User: The target is adenosylcobinamide kinase from Bacillota: MVLVIGGTGSGKLDYVKSLGYSQEEIADGLIDGRSVVYHLQNIVFDDPDRAPELLDVLLEKEVVVCDEVGSGIIPLSARERQAREATGRLCIQLAKHASRVVRLVCGIPTVIKG

The starting antibody Fv, numbered sequentially along each chain, is: VH: QVQLQESGPGLVAPSQSLSITCTVSGFSLKRNVVNWVRQPPGKGLEWLGMIGINFNTYYNSALKSRLSISKDNSKSQVFLKMNSLHTDDTARYYCARQQILYMDYWGQGTTVTVSS VL: DIVLTQSPASLSASVGETVTITCRASGNISNYLAWYQQKQGKSPQLLVYYASRLADGVPSRFSGSGSGTQYSLKINSLQPDDFGSYYCQHNYGLPLTFGGGTKLEIK

Predicted structure:
Amino acid sequence: MVLVIGGTGSGKLDYVKSLGYSQEEIADGLIDGRSVVYHLQNIVFDDPDRAPELLDVLLEKEVVVCDEVGSGIIPLSARERQAREATGRLCIQLAKHASRVVRLVCGIPTVIKG
Amino acid sequence: QVQLQESGPGLVAPSQSLSITCTVSGFSLKRNVVNWVRQPPGKGLEWLGMIGINFNTYYNSALKSRLSISKDNSKSQVFLKMNSLHTDDTARYYCARQQILYMDYWGQGTTVTVSS
Amino acid sequence: DIVLTQSPASLSASVGETVTITCRASGNISNYLAWYQQKQGKSPQLLVYYASRLADGVPSRFSGSGSGTQYSLKINSLQPDDFGSYYCQHNYGLPLTFGGGTKLEIK
């Protein structure tokens, strides 16, 4: 499994497509039999308590794409904080088991693991 | 707090069109997929179609020519339209959220009867 | 399209019995299978997802198993509240499909 992270609008989707995945192969905001999961942070946001249950399913994917989660300056609601924490913990576990981790900054991919 | 509620016409004549509105609360249509499912009286569940977060639509292969699904993110509403109704389209119509491995929240459904 | 063949179509059983319902897929669905219970006049309710995981609040007498194209729902020690209809559904790919259902009736 390859984990692709980066800020919103950092070029993550274009990078995944450059790996040879078509739009039809990308599950956007959901998890099904497709090999690429996109917008993982959105899946976690609406149900943060289930994030740990997703780990073993996501590890079987070819590519998992998630916005990079960090501390913000802007005040967040309790729900937004919970979702950010759950996403961050899940991404730590995904990165621990991933064969490769790629970070996008301004459309430039950097391999940070693997 | 997650809720879905269907609102439809109740009774419709054959050959006319059906329109059903699913109003959602407690979650965003910008981040969640919604499915449409129907159940004829005394029969099983039939998937009709879905609308993704990016407005892509997918339909039951047998019904595709008669179905249209759309949404309005700002109104938190998903719309189902079915043309050229037959009496066999009499059913309870549900909308359901699918974000992960299953349809986790279902509306209570609305009954549509197609009869002359 | 992946077709789900559910059997039996109907089943009569007594309280306290153990029953098994099967769902066969026309192609590999890699554990992307859910089981729903529907009581008369109600919306479907999730019992099992990802072939074998119990949904929150579902009694442990329900269990799902299987892999590939063959899946089962087992109900140990049937209770009066377990009578109703049961459906399998895959979310491996599009279109999504349901099994034909199993009506579980009191004997």
């Amino acid at each position: 499994m390859v984990l692709v992270i980066g800020g919103t609008g950092s070029g993550k989707l274009d990078y995944v497509k450059s790996l040879g995945y078509s739009q039809e192969e990308i599950a956007d905001g959901l998890i099904d039999g497709r090999s690429v999961v996109y917008h993982l942070q959105n899946i976690v946001f609406d149900d943060p308590d289930r994030a740990p249950e997703l780990l073993d399913v996501l590890l079987e994917k070819e590519v998992v794409v998630c916005d990079e989660v960090g501390s913000g300056i802007i005040p967040l609601s309790a729900r937004e904080r919970q979702a950010r924490e759950a996403t961050g913990r899940l991404c730590i576990q995904l990165a621990k088991h991933a064969s490769r981790v790629v970070r996008l900054v301004c459309g430039i991919p950097t391999v940070i693991k693997g | 707090q997650v809720q879905l509620q269907e609102s439809g016409p109740g009774l419709v004549a054959p050959s006319q069109s059906l329109s059903i509105t699913c109003t959602v609360s407690g979650f965003s249509l910008k981040r969640n997929v919604v499915n449409w499912v129907r159940q004829p009286p005394g029969k099983g569940l039939e998937w009709l179609g879905m609308i993704g977060i990016n407005f892509n639509t997918y339909y039951n292969s047998a019904l595709k020519s008669r179905l249209s699904i759309s949404k309005d993110n700002s109104k938190s509403q998903v719309f189902l339209k079915m043309n050229s109704l037959h009496t066999d389209d009499t059913a309870r119509y549900y909308c359901a959220r699918q974000q992960i491995l299953y349809m986790d929240y279902w509306g209570q459904g609305t009954t549509v009867t197609v009869s002359s | 399209d992946i077709v789900l063949t559910q059997s039996p179509a109907s089943l009569s059983a007594s309280v306290g019995e153990t029953v098994t319902i099967t769902c066969r897929a026309s192609g590999n669905i890699s554990n992307y299978l859910a089981w729903y219970q529907q009581k008369q006049g109600k919306s479907p309710q999730l019992l099992v997802y990802y072939a074998s995981r119990l949904a929150d609040g579902v009694p442990s007498r329900f269990s799902g198993s299987g892999s590939g194209t063959q899946y089962s729902l087992k109900i140990n020690s049937l209770q009066p509240d377990d009578f109703g209809s049961y459906y399998c559904q895959h979310n491996y790919g599009l279109p999504l499909t349901f099994g034909g259902g199993t009506k579980l009736e009191i004997k």

Reply: All structures and outcomes here are computed predictions, not measurements.

User: In the first trial, is light R53S predicted to be deleterious to binding?

Reply: Yes, it is predicted to be deleterious. Light Arg53, in CDR-L2, forms a salt bridge with target Asp56 and hydrogen-bonds to the backbone of target Glu53. The variant has no reliable pose, but serine, short and uncharged, probably replaces neither link. The starting design remains the template.

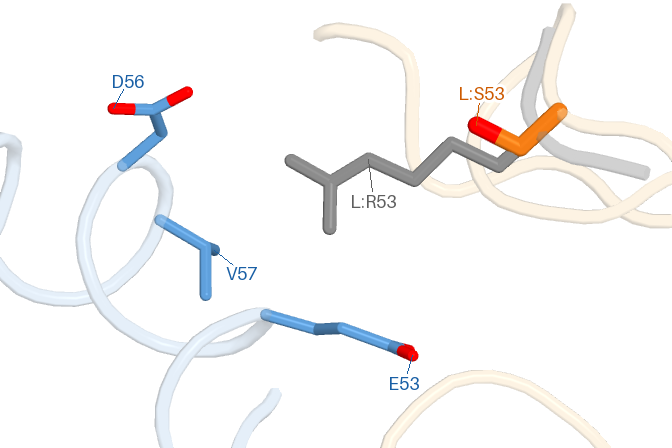
Light R53S beside target Glu53 and Asp56, with the old side chain gray, the new one orange and target residues blue. These views use one predicted model apiece and draw its polar contacts as dashes; the text goes by what most predictions agree on, which may be fewer bonds.

User: Would heavy I100Y + light R53K tighten or loosen the modelled grip?

Reply: Loosen it, by prediction. Heavy Ile100, in CDR-H3, rests against target Ile43 and Leu54. Tyrosine may crowd that spot, and lysine may not reproduce light Arg53's bonds, but the new contacts are too uncertain to tell.

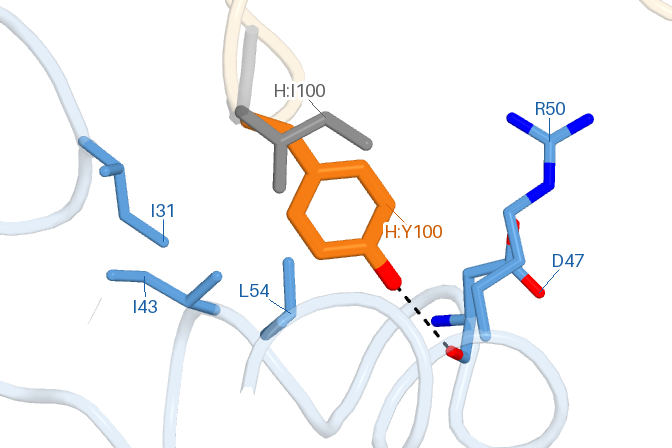
Heavy I100Y near target Ile31, Ile43 and Leu54.

User: What's heavy G26P + light N91Q likely to do to binding?

Reply: Likely nothing: the prediction is about the same, so the template stays. Heavy position 26, in CDR-H1, makes no steady contact either way. At light 91, in CDR-L3, asparagine grazes the target's Ile31–Gly33 loop, and glutamine is similarly peripheral.

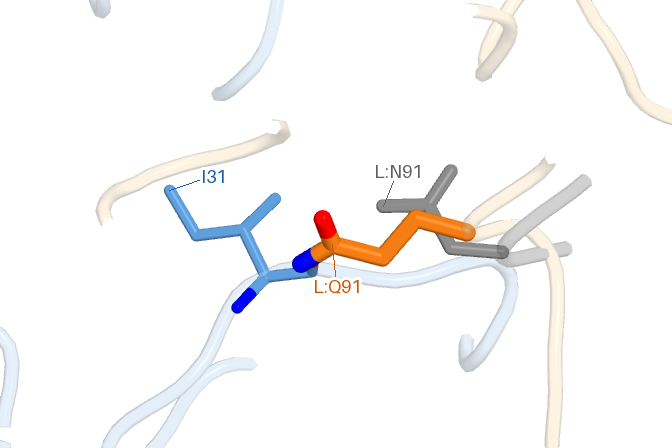
Light N91Q beside target Ile31.

User: How does light Y49P + N91S fare against the template?

Reply: It is predicted to fare worse. Light Tyr49, a framework residue, hydrogen-bonds to target Glu53. Proline lacks that hydroxyl and may distort the backbone, although the variant cannot be placed with confidence.

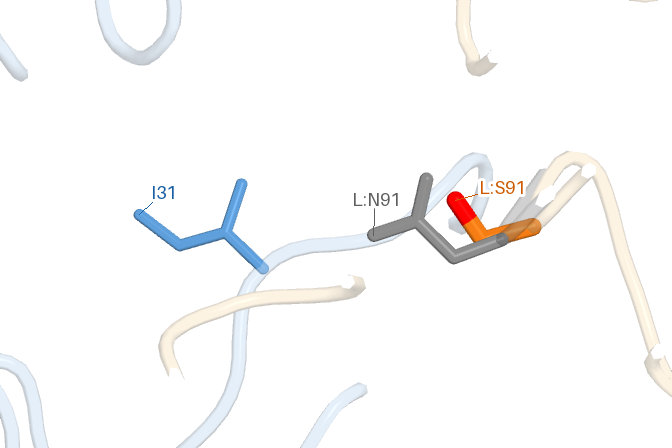
Light N91S, overlaid on the template's pose, near target Ile31.

User: Would heavy Q99E + heavy L101I + light R53S be affinity-maturing?

Reply: No, it erodes predicted affinity. In CDR-H3, heavy Gln99 brushes target Ile43, and heavy Leu101 lies against target Ile31. The new arrangement is unresolved, but light R53S is unfavorable alone and may suffice to explain the loss.

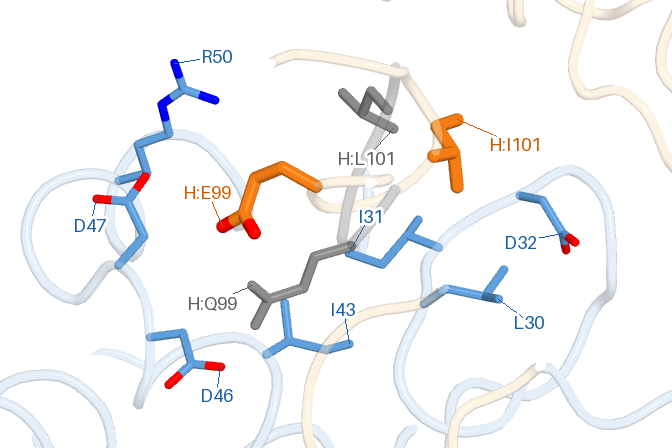
Heavy Q99E + L101I, overlaid on the template's pose, near target Ile31 and Ile43.

User: Is heavy N54R + I100V expected to harm binding?

Reply: Yes, harm is expected. Heavy Asn54, in CDR-H2, only skims target Gln23 and Asp28. Arginine adds bulk there, while valine trims the side chain meeting target Ile43 and Leu54. Without a dependable pose, the cause stays open.

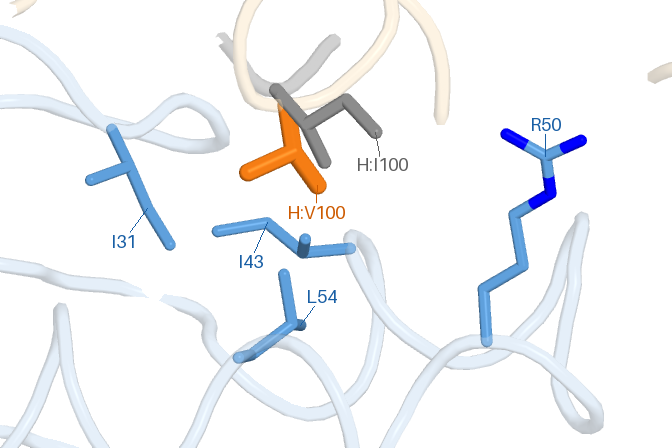
Heavy I100V near target Ile43 and Leu54.

User: Would heavy Q99Y + heavy I100A + light N91S tighten or loosen the grip?

Reply: Tighten it greatly, in the prediction. Where glutamine only brushes target Ile43, heavy Tyr99 packs against target Ile43, Asp46, Asp47 and Arg50. Heavy Ala100 trades isoleucine's contacts for packing and a backbone-to-backbone hydrogen bond with target Ile31. Light Ser91 stays peripheral.

Nearby, heavy Tyr102 gains a hydrogen bond to target Glu53 and heavy Asp104 meets target Arg50, though heavy Arg97 also approaches that like charge. Plausibly the ring covers the helical surface while its small neighbor lets the backbone draw close, but no substitution is isolated. All three enter the template.

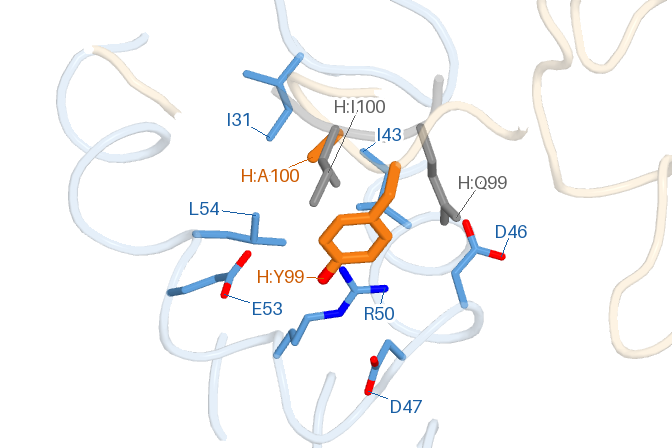
Heavy Q99Y + I100A among target Ile31, Ile43, Asp46, Asp47 and Arg50.

User: What's light Y49R + R53Y + G93D likely to do?

Reply: Diminish predicted binding. Light Arg49 forms a salt bridge with target Glu53 but sits near the positive target Arg50. Light Tyr53 leans on target Glu53 and gives up the bridge to target Asp56, while light Asp93 loses glycine's faint contact with target Asp32. Together with heavy Tyr102's lost hydrogen bond, these costs seem to outweigh gains elsewhere.

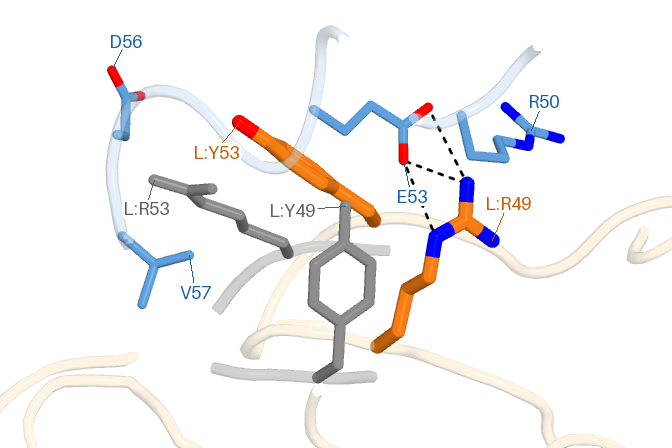
Light Y49R + R53Y facing target Arg50, Glu53 and Asp56.

User: How does heavy R97K + heavy D104G + light R53Q compare with the template?

Reply: It fares worse in the prediction. Heavy Lys97 gains a salt bridge with target Asp46, but glycine removes heavy Asp104's bridge to target Arg50, and light Gln53 holds no steady contact. The new charge pair apparently cannot repay those lost.

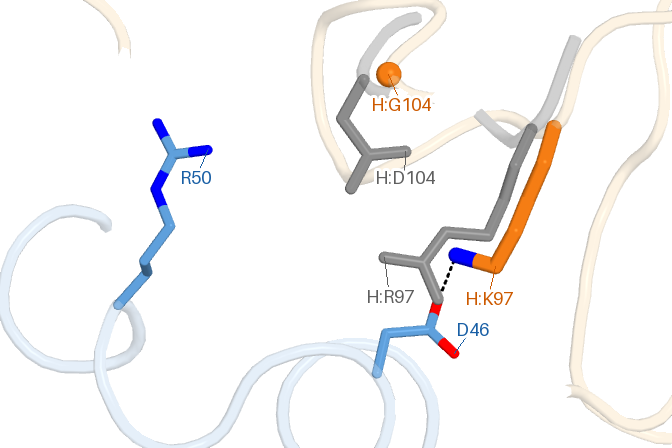
Heavy R97K + D104G beside target Asp46 and Arg50.

User: Would heavy R31Y + M50V mature affinity?

Reply: No, predicted affinity falls sharply. Heavy Arg31, in CDR-H1, lies against target Asn42 and Phe45, and heavy Met50, in CDR-H2, against target Leu30. Both spots may need a long, flexible side chain, though no trustworthy pose shows what the replacements do.

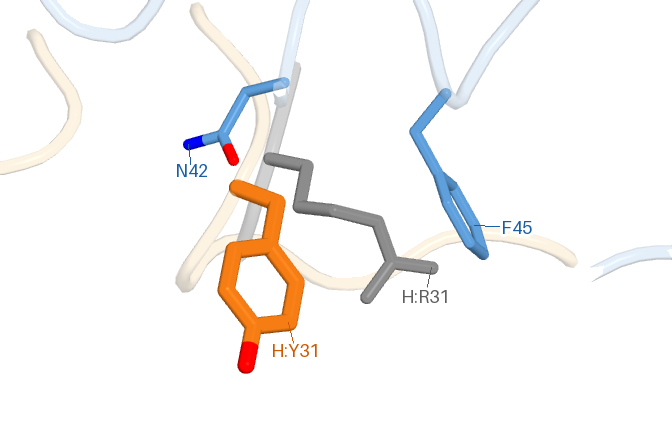
Heavy R31Y beside target Asn42 and Phe45.

User: Is heavy N32S predicted to be deleterious?

Reply: No, it is predicted to be highly advantageous. Asparagine and serine both hydrogen-bond to target Asp46 from CDR-H1, so the gain appears to come from neighbors. Heavy Arg31 adds a hydrogen bond to target Asn42, and heavy Arg97 adds a salt bridge with target Asp46 and a hydrogen bond to its backbone. The smaller serine probably gives them room, and it joins the template.

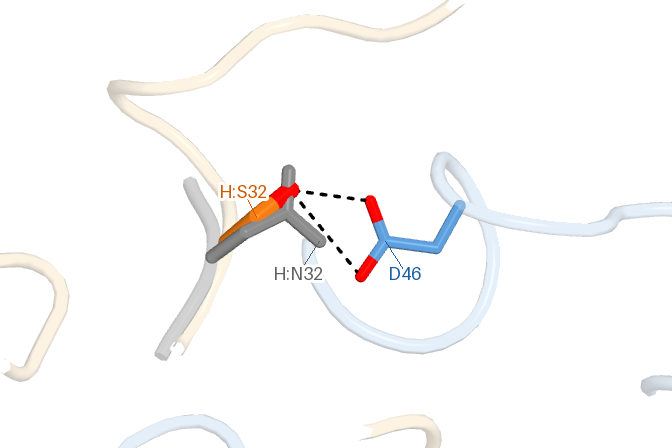
Heavy N32S beside target Asp46.

User: Would light Y32Q + S91Y tighten or loosen the grip?

Reply: Loosen it greatly, as modelled. Light Tyr32, in CDR-L1, covers target Ile31, Asp32 and Gly33, hydrogen-bonding to that aspartate's backbone and to target Lys61. Glutamine lacks the broad ring, and tyrosine at light 91 could crowd the same loop. Both are inferences, since the variant's placement is uncertain.

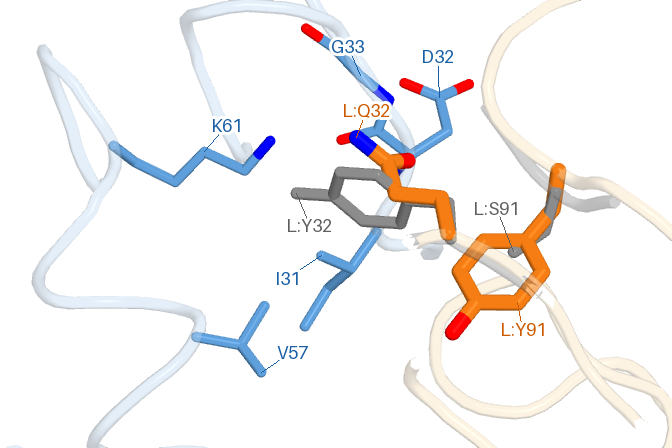
Light Y32Q + S91Y, overlaid on the template's pose, near target Ile31, Asp32, Gly33 and Lys61.

User: What's heavy Y102F + light Y32E + light Y92F likely to do?

Reply: Diminish predicted binding severely. Heavy Tyr102 loses the hydroxyl that presumably makes its bond to target Arg50 in this template, and light Glu32 puts an acid where a ring meets target Asp32. Light Tyr92 bonds to target Gly33 through its backbone, which phenylalanine could preserve, but no reliable pose confirms this.

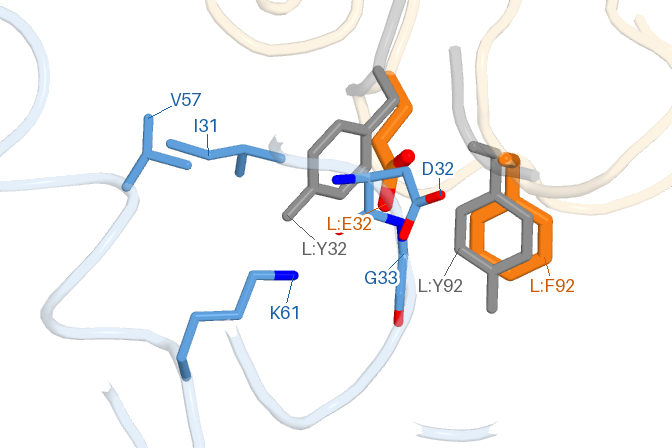
Light Y32E + Y92F, overlaid on the template's pose, near target Asp32, Gly33 and Lys61.

User: Briefly, how does heavy I53S + light L94F fare?

Reply: It is predicted to fare better. Heavy Ile53, in CDR-H2, packs against target Asn42, whereas serine only grazes it and target Asp28. Light Leu94, in CDR-L3, brushes target Arg34, and phenylalanine adds faint touches on target Leu30 and Asp32. These contacts do not explain the gain. Both substitutions enter the template.

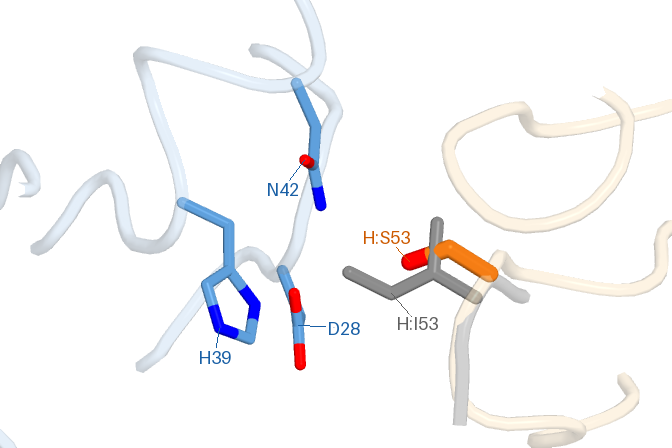
Heavy I53S near target Asp28, His39 and Asn42.

User: Would heavy Y99M + light D56Y count as affinity-maturing?

Reply: No, it lowers computed affinity. Heavy Tyr99 now spans target Ile43, Asp46, Asp47, Arg50 and Leu54 and hydrogen-bonds to the backbone of target Asp47. Methionine keeps only the packing on target Ile43 and Asp47. In CDR-L2, replacing light Asp56 removes a salt bridge with target Arg50. Either loss could matter.

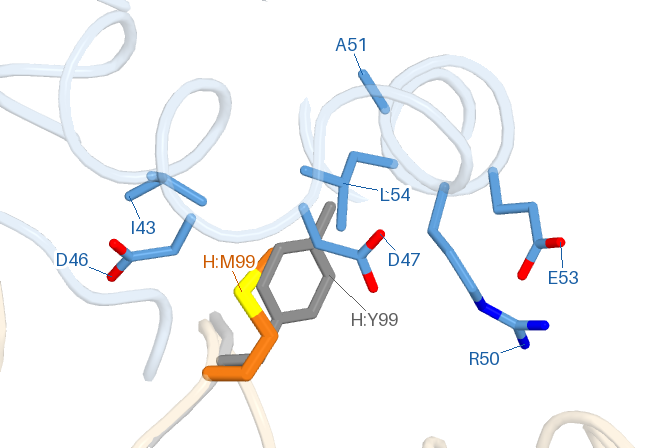
Heavy Y99M among target Ile43, Asp47, Arg50 and Leu54.

User: Is heavy A100F + light Y32F expected to be deleterious?

Reply: Yes, predicted binding weakens. Heavy Phe100 reaches target Val57 but loses alanine's backbone bond with target Ile31. Light Phe32 still covers target Asp32 and Gly33, without tyrosine's hydrogen bonds. Extra hydrophobic contact seems a poor exchange for those polar links.

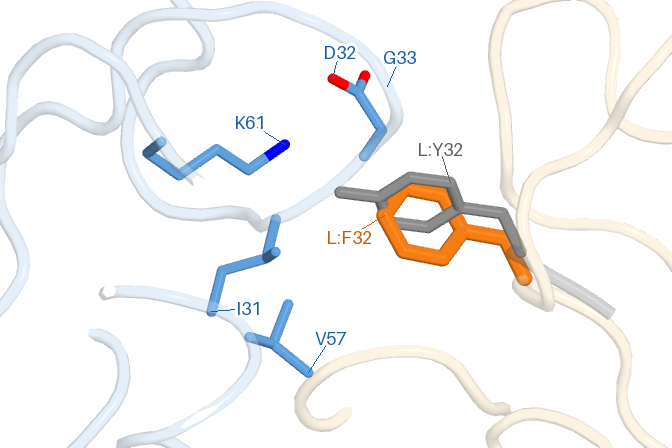
Light Y32F near target Asp32, Gly33, Val57 and Lys61.

User: Would heavy S32Y + Y99Q tighten or loosen the grip?

Reply: The predicted grip is far looser. Heavy Tyr32 hydrogen-bonds to the backbones of target Asn42 and Asp46, but heavy Arg31 and Arg97 lose their own hydrogen bonds to those residues, perhaps displaced by the ring. Heavy Gln99 offers just a bond to the backbone of target Ile43 in place of tyrosine's broad packing.

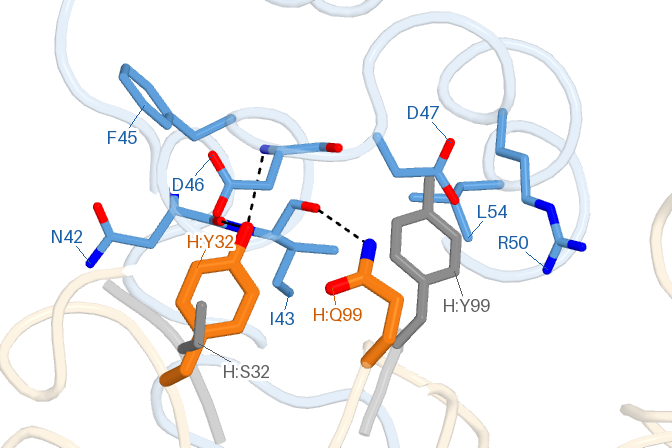
Heavy S32Y + Y99Q near target Asn42, Ile43 and Asp46.

User: What's heavy R31H + heavy Y99Q + light Y92K likely to do?

Reply: Greatly diminish predicted binding. Heavy His31 still touches target Asn42 but loses the hydrogen bond to it and the contact with target Phe45. Heavy Gln99 again covers less than tyrosine, and heavy Arg97 loses its salt bridge. Light Lys92 keeps the packing and backbone bond with target Gly33, so the heavy substitutions are the likelier cause.

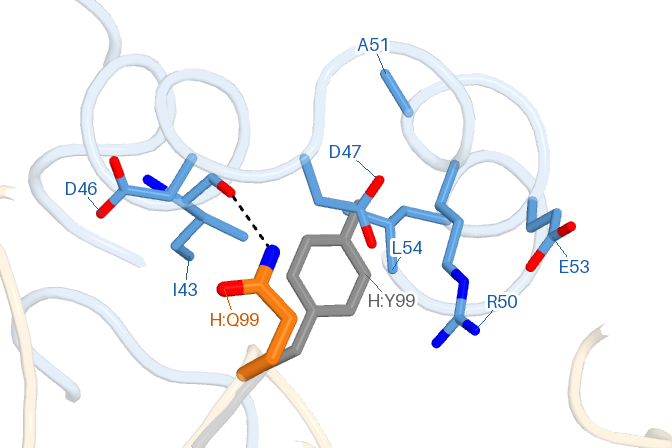
Heavy Y99Q among target Ile43, Asp46, Asp47 and Arg50.

User: Which design comes out best, and what does this target want from a binder?

Reply: The best carries heavy N32S + I53S + Q99Y + I100A and light N91S + L94F, and is predicted to bind far better than the start, with a confidently modelled interface. Its sequence is: VH: QVQLQESGPGLVAPSQSLSITCTVSGFSLKRSVVNWVRQPPGKGLEWLGMIGSNFNTYYNSALKSRLSISKDNSKSQVFLKMNSLHTDDTARYYCARQYALYMDYWGQGTTVTVSS VL: DIVLTQSPASLSASVGETVTITCRASGNISNYLAWYQQKQGKSPQLLVYYASRLADGVPSRFSGSGSGTQYSLKINSLQPDDFGSYYCQHSYGFPLTFGGGTKLEIK

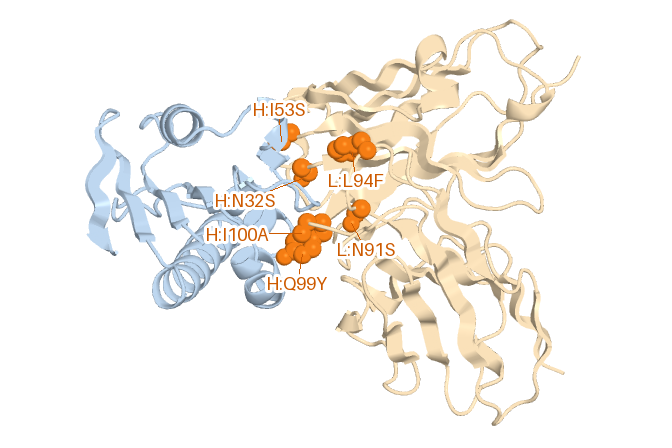
The final complex, with the target pale blue, the binder pale orange and substituted side chains as orange spheres.

The predictions favor tyrosine at heavy 99, spread over the target surface from Ile43 to Leu54, beside a small alanine at heavy 100 whose backbone bonds to target Ile31. They favor a small hydrogen-bonding residue at heavy 32, the only gain isolated to one substitution, with heavy Arg31 and Arg97 engaging target Asn42, Phe45 and Asp46.

On the light chain, they favor tyrosines at 32 and 49, for the target's Ile31–Gly33 loop and Glu53 respectively, and complementary charges: light Arg53 against target Asp56, and light Asp56 against target Arg50. Light 92 seems to work largely through its backbone.

Judging mostly from combined substitutions, the predictions disfavor bulky rings at heavy 32 or 100, breaking those charge pairs, and replacing heavy Arg31, heavy Tyr99 or light Tyr32.